# Side-chain changes in a minibinder against a fimbrial chaperone

An arginine flanked by leucine and asparagine stood at the centre of the target's binding site, placing a positive charge beside a hydrophobic stretch of β-strand. The target was a fimbrial biogenesis chaperone from Pseudomonadota.

Target sequence: MVIAGTRVIYPGQAREKTLQVTNQDNFANVVQAWVDINDPASTPETADAPFLANPAVSRLAPGHGQTLRIIYTGAGLPQDRESLFHLNVLQIPPLNVAHGGRDQMLLMLRNRLKLFYRPQGIAGSPDQLPEKLRFSLVRSGGGWQVQVDNPTGFYASFGSAALQVGEHRLPLQASMVAPFGQAQWALATPAALPDGLLQLRVQLINDYGAQTGLSHELSR

Starting 66-residue minibinder: MRDRDFLRAFVAEDAEEVRDIAERFQRNLPGQNVTVRFYPPRDEDGHQILIVVIDIIHDSPFDLVQ

A model of the two together, with the target as the first chain:
């Protein structure tokens, strides 16, 4: 199953958001779609998010595509910031009849995408994240961490993060930073910082799933 | 029948085969998080069906268990 895009941006004023799904297999798949409140173990039966996916269950013939409609059904979400949910698209293949009469594994594929509910009233735009995010170097437990402050109403998603000191690249264990939130990123492998000019280099993931780089000089 | 279609049509024979399939997905989807979940077997007409889910978790390279 191929899904057009890697994330869904749902404008708060929209009646629906659509997503294209294509069955590139040479067999039919049953497709189940549902939205959850950031529970990786969710099922269509346990999902509790204020969204419908339409169709929730379908059979998609080989080589065919369909439009998945995502419809907000709730009320009362914050209007000054994004709210995060997850869209799930599970494909269930037919059992292989050539192996009939034997114990088998049924292999399913689930695509899990971030779904951002984005009210119209959020100050600024997500394009301002590179200039609005604030980074500092802090000491914690005898090691170094990067503190990240997000003063915006948008989630900040990262594809990579590292400290660069001269020729040395020190990867960081980054995390998504919530609206008006903070994070501290430790080195992926504990190490002493070499002497020299210290730069933070990150890749941000934008609304289209593309990564854009930024670099910040940090003070020790 | 294409090699990709054969791979997707087959019910995997064991956990090593599933891991090989998941590694192929990960190689073709750099920057995504590909994980595997195993479910308790189901009984279908006197035979065991082991359900395995391969998760493709988009835009989450730092989230290893989602």

All structures and outcomes described here were predicted by a model, and none was checked by experiment.

The binder's second strand paired with the target's backbone from Gln104 to Arg112, passing that central arginine, Arg110. Each candidate was made from the current lead, initially the starting design, and compared with it.

## Ala12→Ile + Phe25→Met + Ile54→Lys

This candidate ranked far worse. Binder Phe25 and Ile54 had rested against target Leu109, with Ile54 also reaching Leu107, while binder Ala12 had touched target Met105. No reliable complex emerged afterwards. A lysine charge among leucines was a plausible cause, although the other substitutions could have contributed.

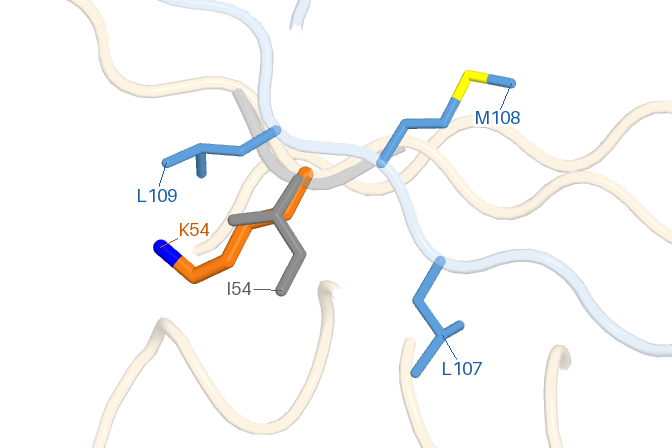
Ile54→Lys beside target Leu107, Met108 and Leu109, with the old side chain gray, the new one orange and target residues blue. Only one of the repeated predictions is pictured each time, with dashes for its possible hydrogen bonds; a bond that most other predictions lack is treated as absent in the text.

## Ala12→Leu + Arg37→Lys + Gln48→Met

The modelled interaction stayed about the same, and the starting design was kept. Binder Leu12 lost alanine's contact with target Met105, while binder Met48 preserved the backbone hydrogen bonds to target Asp103 and Gln104. Replacing binder Arg37 removed a close approach to the like-charged target Arg110, without net benefit in this combination.

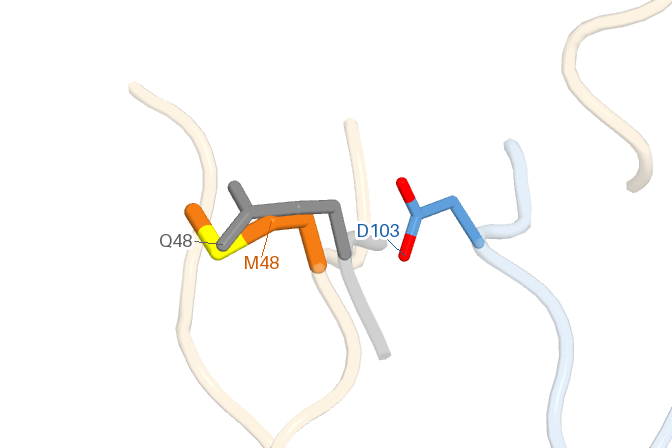
Gln48→Met beside target Asp103.

## Asp5→Trp + Arg37→His + Ile54→Trp

By the model, this candidate was far less likely to bind, and its placement was uncertain. Binder Asp5 had made no lasting contact, whereas Ile54 had sat in the middle of the paired strand. Tryptophan, though hydrophobic, may have fitted poorly against target Leu107 and Leu109.

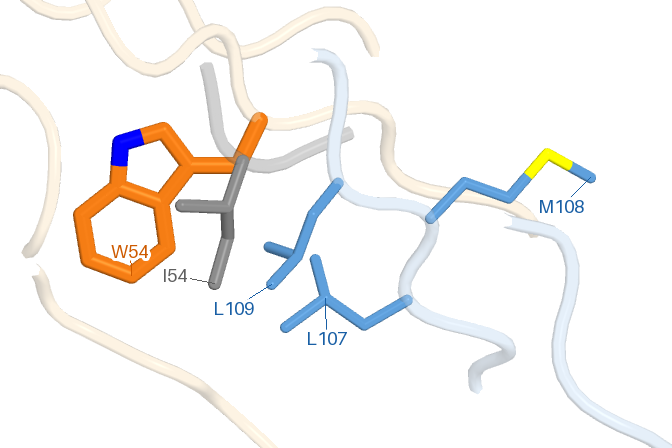
Ile54→Trp beside target Leu107, Met108 and Leu109.

## Ile56→Asp + Phe62→Trp

The pair ranked far worse and yielded no dependable pose. Binder Ile56 had covered target Leu109, and binder Phe62, in the following loop, had lain against target Phe158 and its neighbours. Aspartate was the likelier culprit, being a poor strand former whose charge is costly to bury.

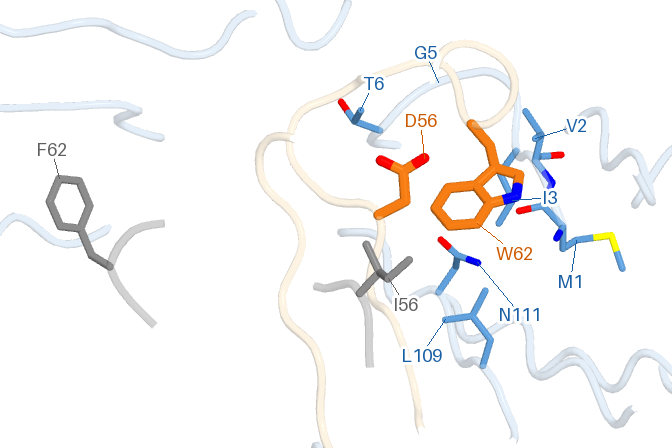
Ile56→Asp + Phe62→Trp laid onto the earlier design's pose, with target residues including Thr6, Leu109 and Asn111.

## Met1→Ile + Ile56→Met + Asp59→His

This candidate ranked far worse and could not be placed reliably. Binder Met1 had lacked a stable contact, but binder loop residue Asp59 had formed a salt bridge with target Arg7 and a hydrogen bond to Thr6. Losing that charge may have hurt, as may flexible methionine at binder position 56, where isoleucine had met target Leu109.

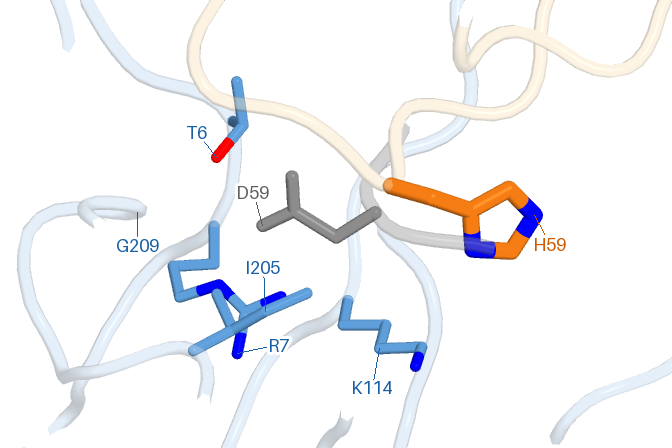
Asp59→His beside target Thr6, Arg7, Lys114 and Ile205.

## Ile49→Val + Phe62→Trp

The modelled interaction got stronger, and this candidate became the current lead. In a shifted pose, binder loop residue Val49 settled against target Leu95, which isoleucine had only grazed. Binder Trp62 lay against target Gln173 and Ala174, giving up Phe158. Better packing at either end of the strand may have outweighed the hydrogen bonds lost by binder His47 and Gln48, but neither substitution was tested alone.

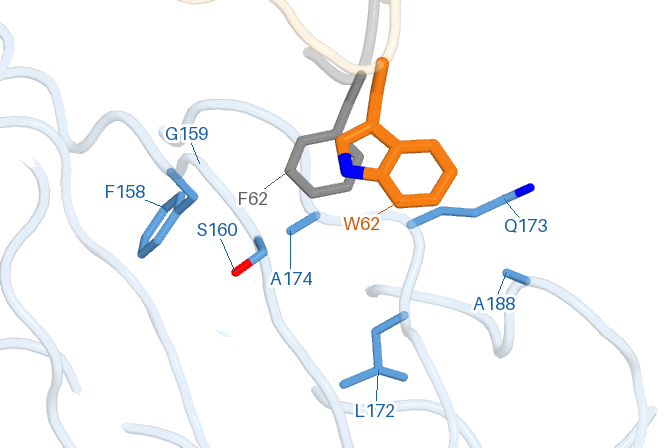
Phe62→Trp beside target Phe158, Gln173 and Ala174.

## Val18→Ile + Ile54→Tyr + Ile56→Glu

Binding became far less likely, by the model, with no trustworthy pose. Binder Val18, in the helix, had touched target Met105, and both isoleucines had touched target Leu109. A bulky ring and a carboxylate probably suited that hydrophobic patch badly.

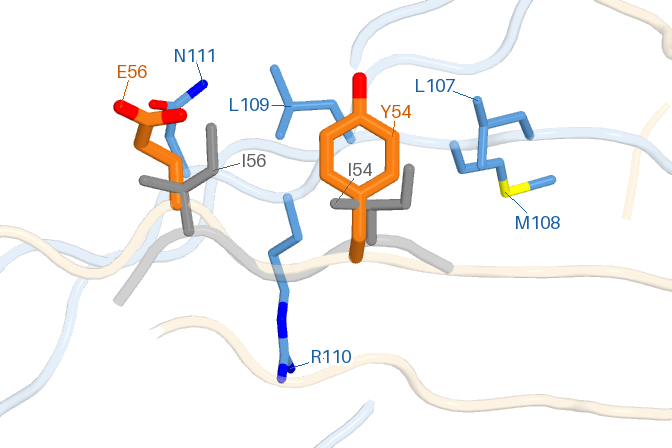
Ile54→Tyr + Ile56→Glu along target Leu107 to Asn111.

## Phe10→Val + Asp14→Glu

The ranking hardly moved, so the current lead stayed. In the binder's early loop, Val10 lost phenylalanine's glancing contacts, while the longer Glu14 reached target Met105. The pose shifted and binder Gln48 regained a hydrogen bond to target Asp103, with no evident advantage.

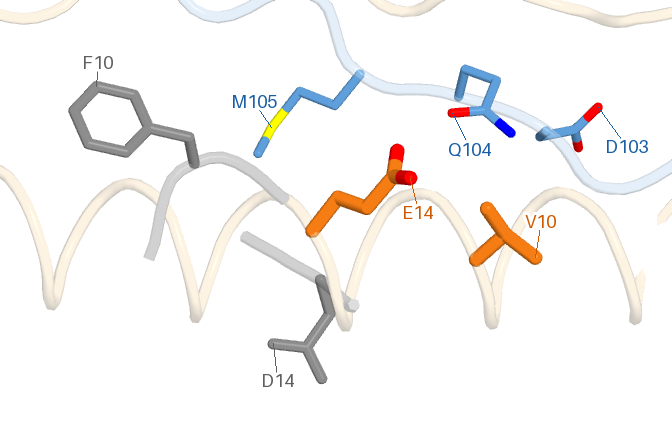
Phe10→Val + Asp14→Glu near target Asp103, Gln104 and Met105, with the old binder laid onto the new pose.

## Asp55→Asn + His58→Tyr + Asp59→Gln

The modelled interaction got weaker. Binder Tyr58 kept histidine's contacts, including the hydrogen bond to target Asn111. The neutral amides, however, lost the salt bridges from binder Asp55 to target Arg110 and from binder Asp59 to target Arg7, which probably explained the decline.

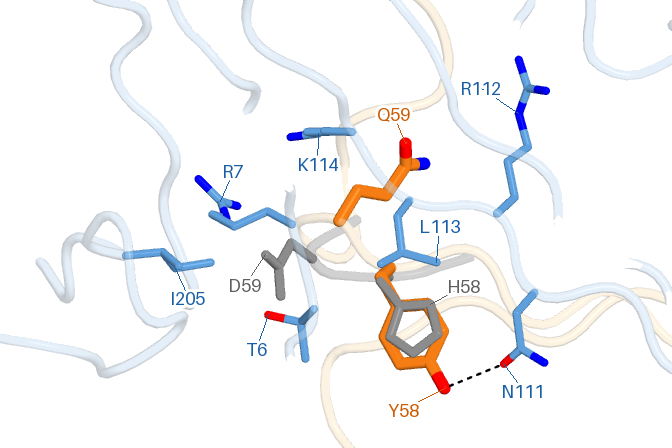
His58→Tyr + Asp59→Gln beside target Thr6, Arg7, Asn111 and Lys114.

## Ile54→Val + Ile56→Val + Asp59→Asn

This combination ranked far worse. The pose moved, and although both valines kept the backbone pairing, binder Val56 no longer reached target Leu109. Binder Asn59 hydrogen-bonded to target Arg7 in place of the salt bridge. Strand pairing alone thus appeared insufficient when packing and charge attraction were both reduced.

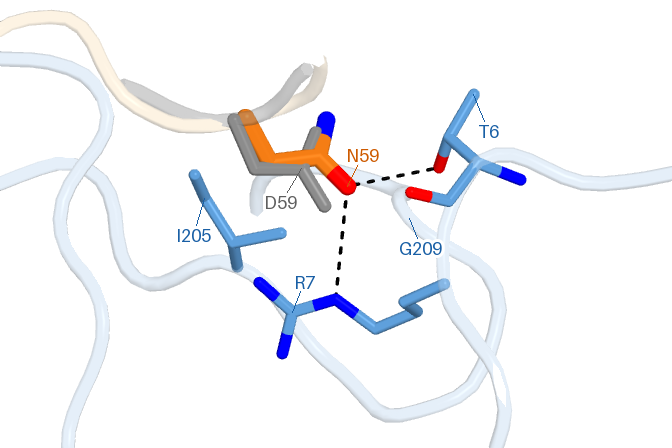
Asp59→Asn beside target Thr6, Arg7 and Ile205.

## Leu7→Pro + Arg37→Pro

The prolines made the modelled interaction much weaker. Binder Pro7 brushed target Phe27 where leucine had made no lasting contact, and binder Pro37 removed the like charge near target Arg110. Those contacts did not explain the loss. Proline lacks a backbone amide hydrogen and may have disrupted the binder's first strand at position 37.

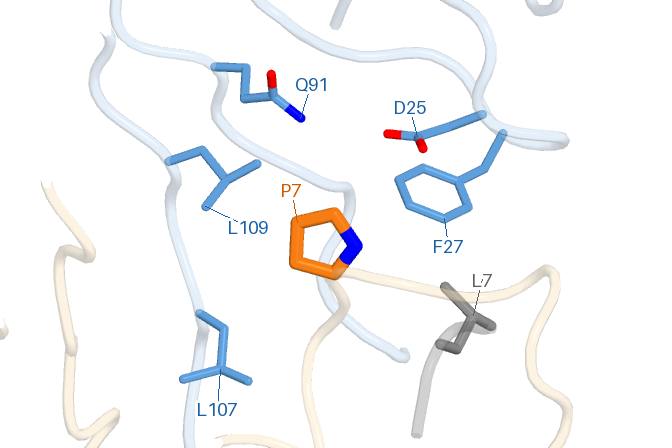
Leu7→Pro near target Asp25, Phe27 and Leu107, with the old binder laid onto the new pose.

## Phe10→Val + Ala12→Gly

This candidate was about as likely to bind as the current lead, by the model, and was not carried forward. Both binder loop residues had only skimmed the target around Met105, and their smaller replacements made no stable contact. There had apparently been little to lose.

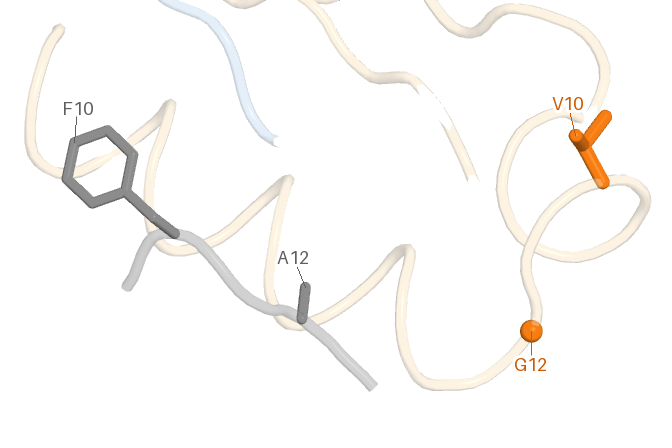
Phe10→Val + Ala12→Gly, with the old binder laid onto the new pose and no target residue close enough to draw.

## Phe10→Tyr + Val49→Ser + Leu50→Glu

This candidate ranked better and became the current lead. Binder Tyr10 nestled against target Phe27, Pro93 and Val97 and paired its backbone with target Leu107. Binder Ser49 gave up target Leu95, and binder Glu50 lost the packing against target Met105 while keeping its backbone pairing. Firmer seating of the early loop was a plausible explanation, although tyrosine was not tested alone.

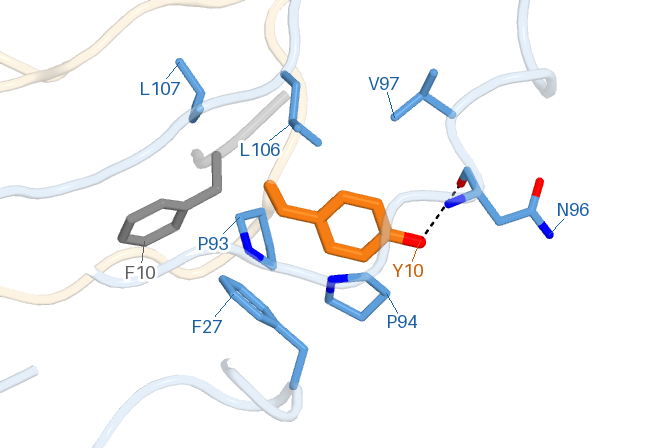
Phe10→Tyr beside target Phe27, Pro93, Val97 and Leu107.

## Ile56→Val + His58→Phe + Pro61→Asp

The ranking was essentially unchanged, leaving the current lead in place. Binder Val56 lost target Leu109, and binder Phe58 traded a hydrogen bond to target Asn111 for packing. Binder Asp61 left target Gly159 for Ser175 and the backbone of Met176, perhaps offsetting those losses.

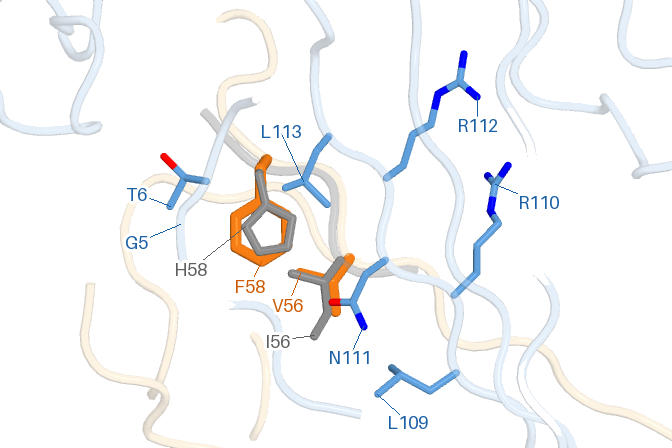
Ile56→Val + His58→Phe beside target Thr6, Leu109, Asn111 and Leu113.

## Glu50→Leu + His58→Phe

The modelled interaction held level, and neither substitution was kept. Binder Leu50 made the same backbone bond to target Leu106 as glutamate had, and binder Phe58 again lay against target Thr6, Asn111 and Leu113. This suggested that neither the glutamate charge nor histidine's side-chain hydrogen bond was essential.

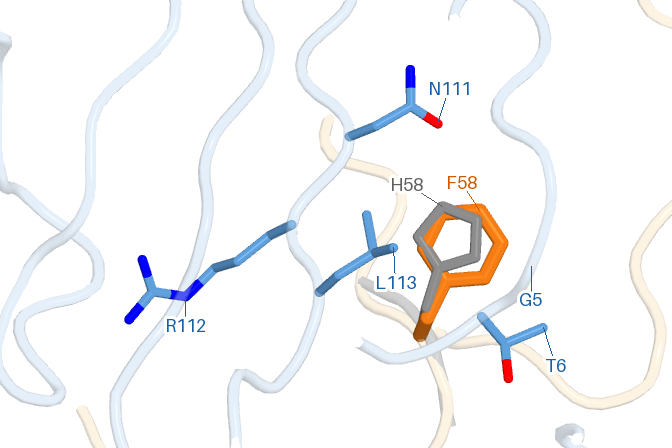
His58→Phe beside target Thr6, Asn111 and Leu113.

## Asp5→Glu + Ala15→Phe

This pair ranked about even with the current lead, which was retained. Binder Glu5 lost a marginal contact with target Val2. In the binder's helix, Phe15 gained packing against target Met105, but binder Phe38 lost it, so one contact seemingly replaced another.

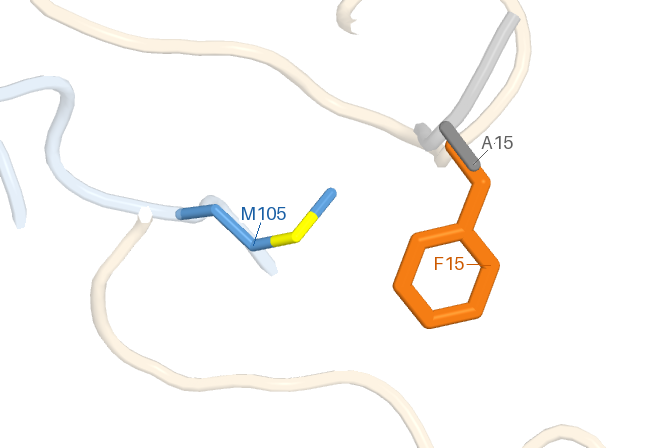
Ala15→Phe beside target Met105.

## Asp55→Asn + Ile56→Val + His58→Phe

The model judged this candidate far less likely to bind and found no convincing pose. Binder Val56 and Phe58 had been tolerated earlier, which cast suspicion on removing the salt bridge from binder Asp55 to target Arg110. That earlier candidate also carried Asp61, however, so the comparison did not isolate the cause.

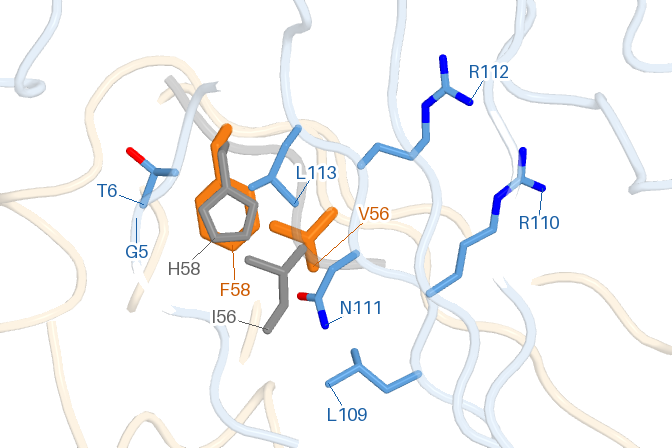
Ile56→Val + His58→Phe beside target Leu109, Arg110, Asn111 and Leu113.

## The final design and the target's preferences

The best design carried Phe10→Tyr + Ile49→Ser + Leu50→Glu + Phe62→Trp and ranked far better than the start, with a confidently predicted interface.

Final sequence: MRDRDFLRAYVAEDAEEVRDIAERFQRNLPGQNVTVRFYPPRDEDGHQSEIVVIDIIHDSPWDLVQ

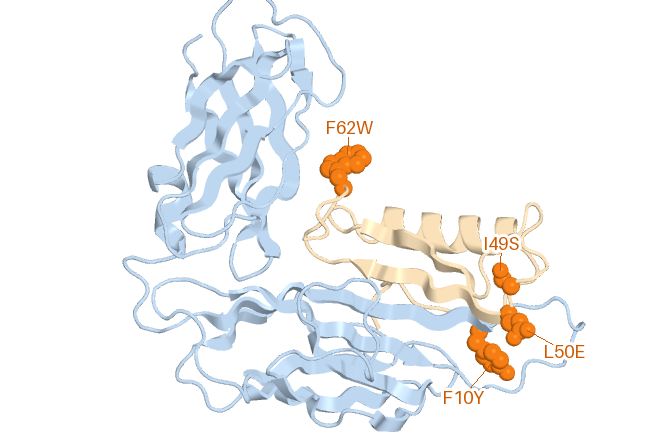
The final complex, with the target pale blue, the binder pale orange and side chains that differ from the start as orange spheres.

The predictions favored a binder strand paired along target Leu106 to Arg112, with branched hydrophobic side chains at binder positions 52, 54 and 56 covering target Met105, Leu107 and Leu109. They also favored aspartates at binder positions 55 and 59, facing target Arg110 and Arg7, and a binder loop with Tyr10 against target Phe27, Pro93 and Val97. Binder position 58 accepted histidine or phenylalanine, and position 50 leucine or glutamate. Judging from combined substitutions, the changes to avoid were charged or bulky residues at binder positions 54 and 56, neutralizing either aspartate, and proline in the first strand.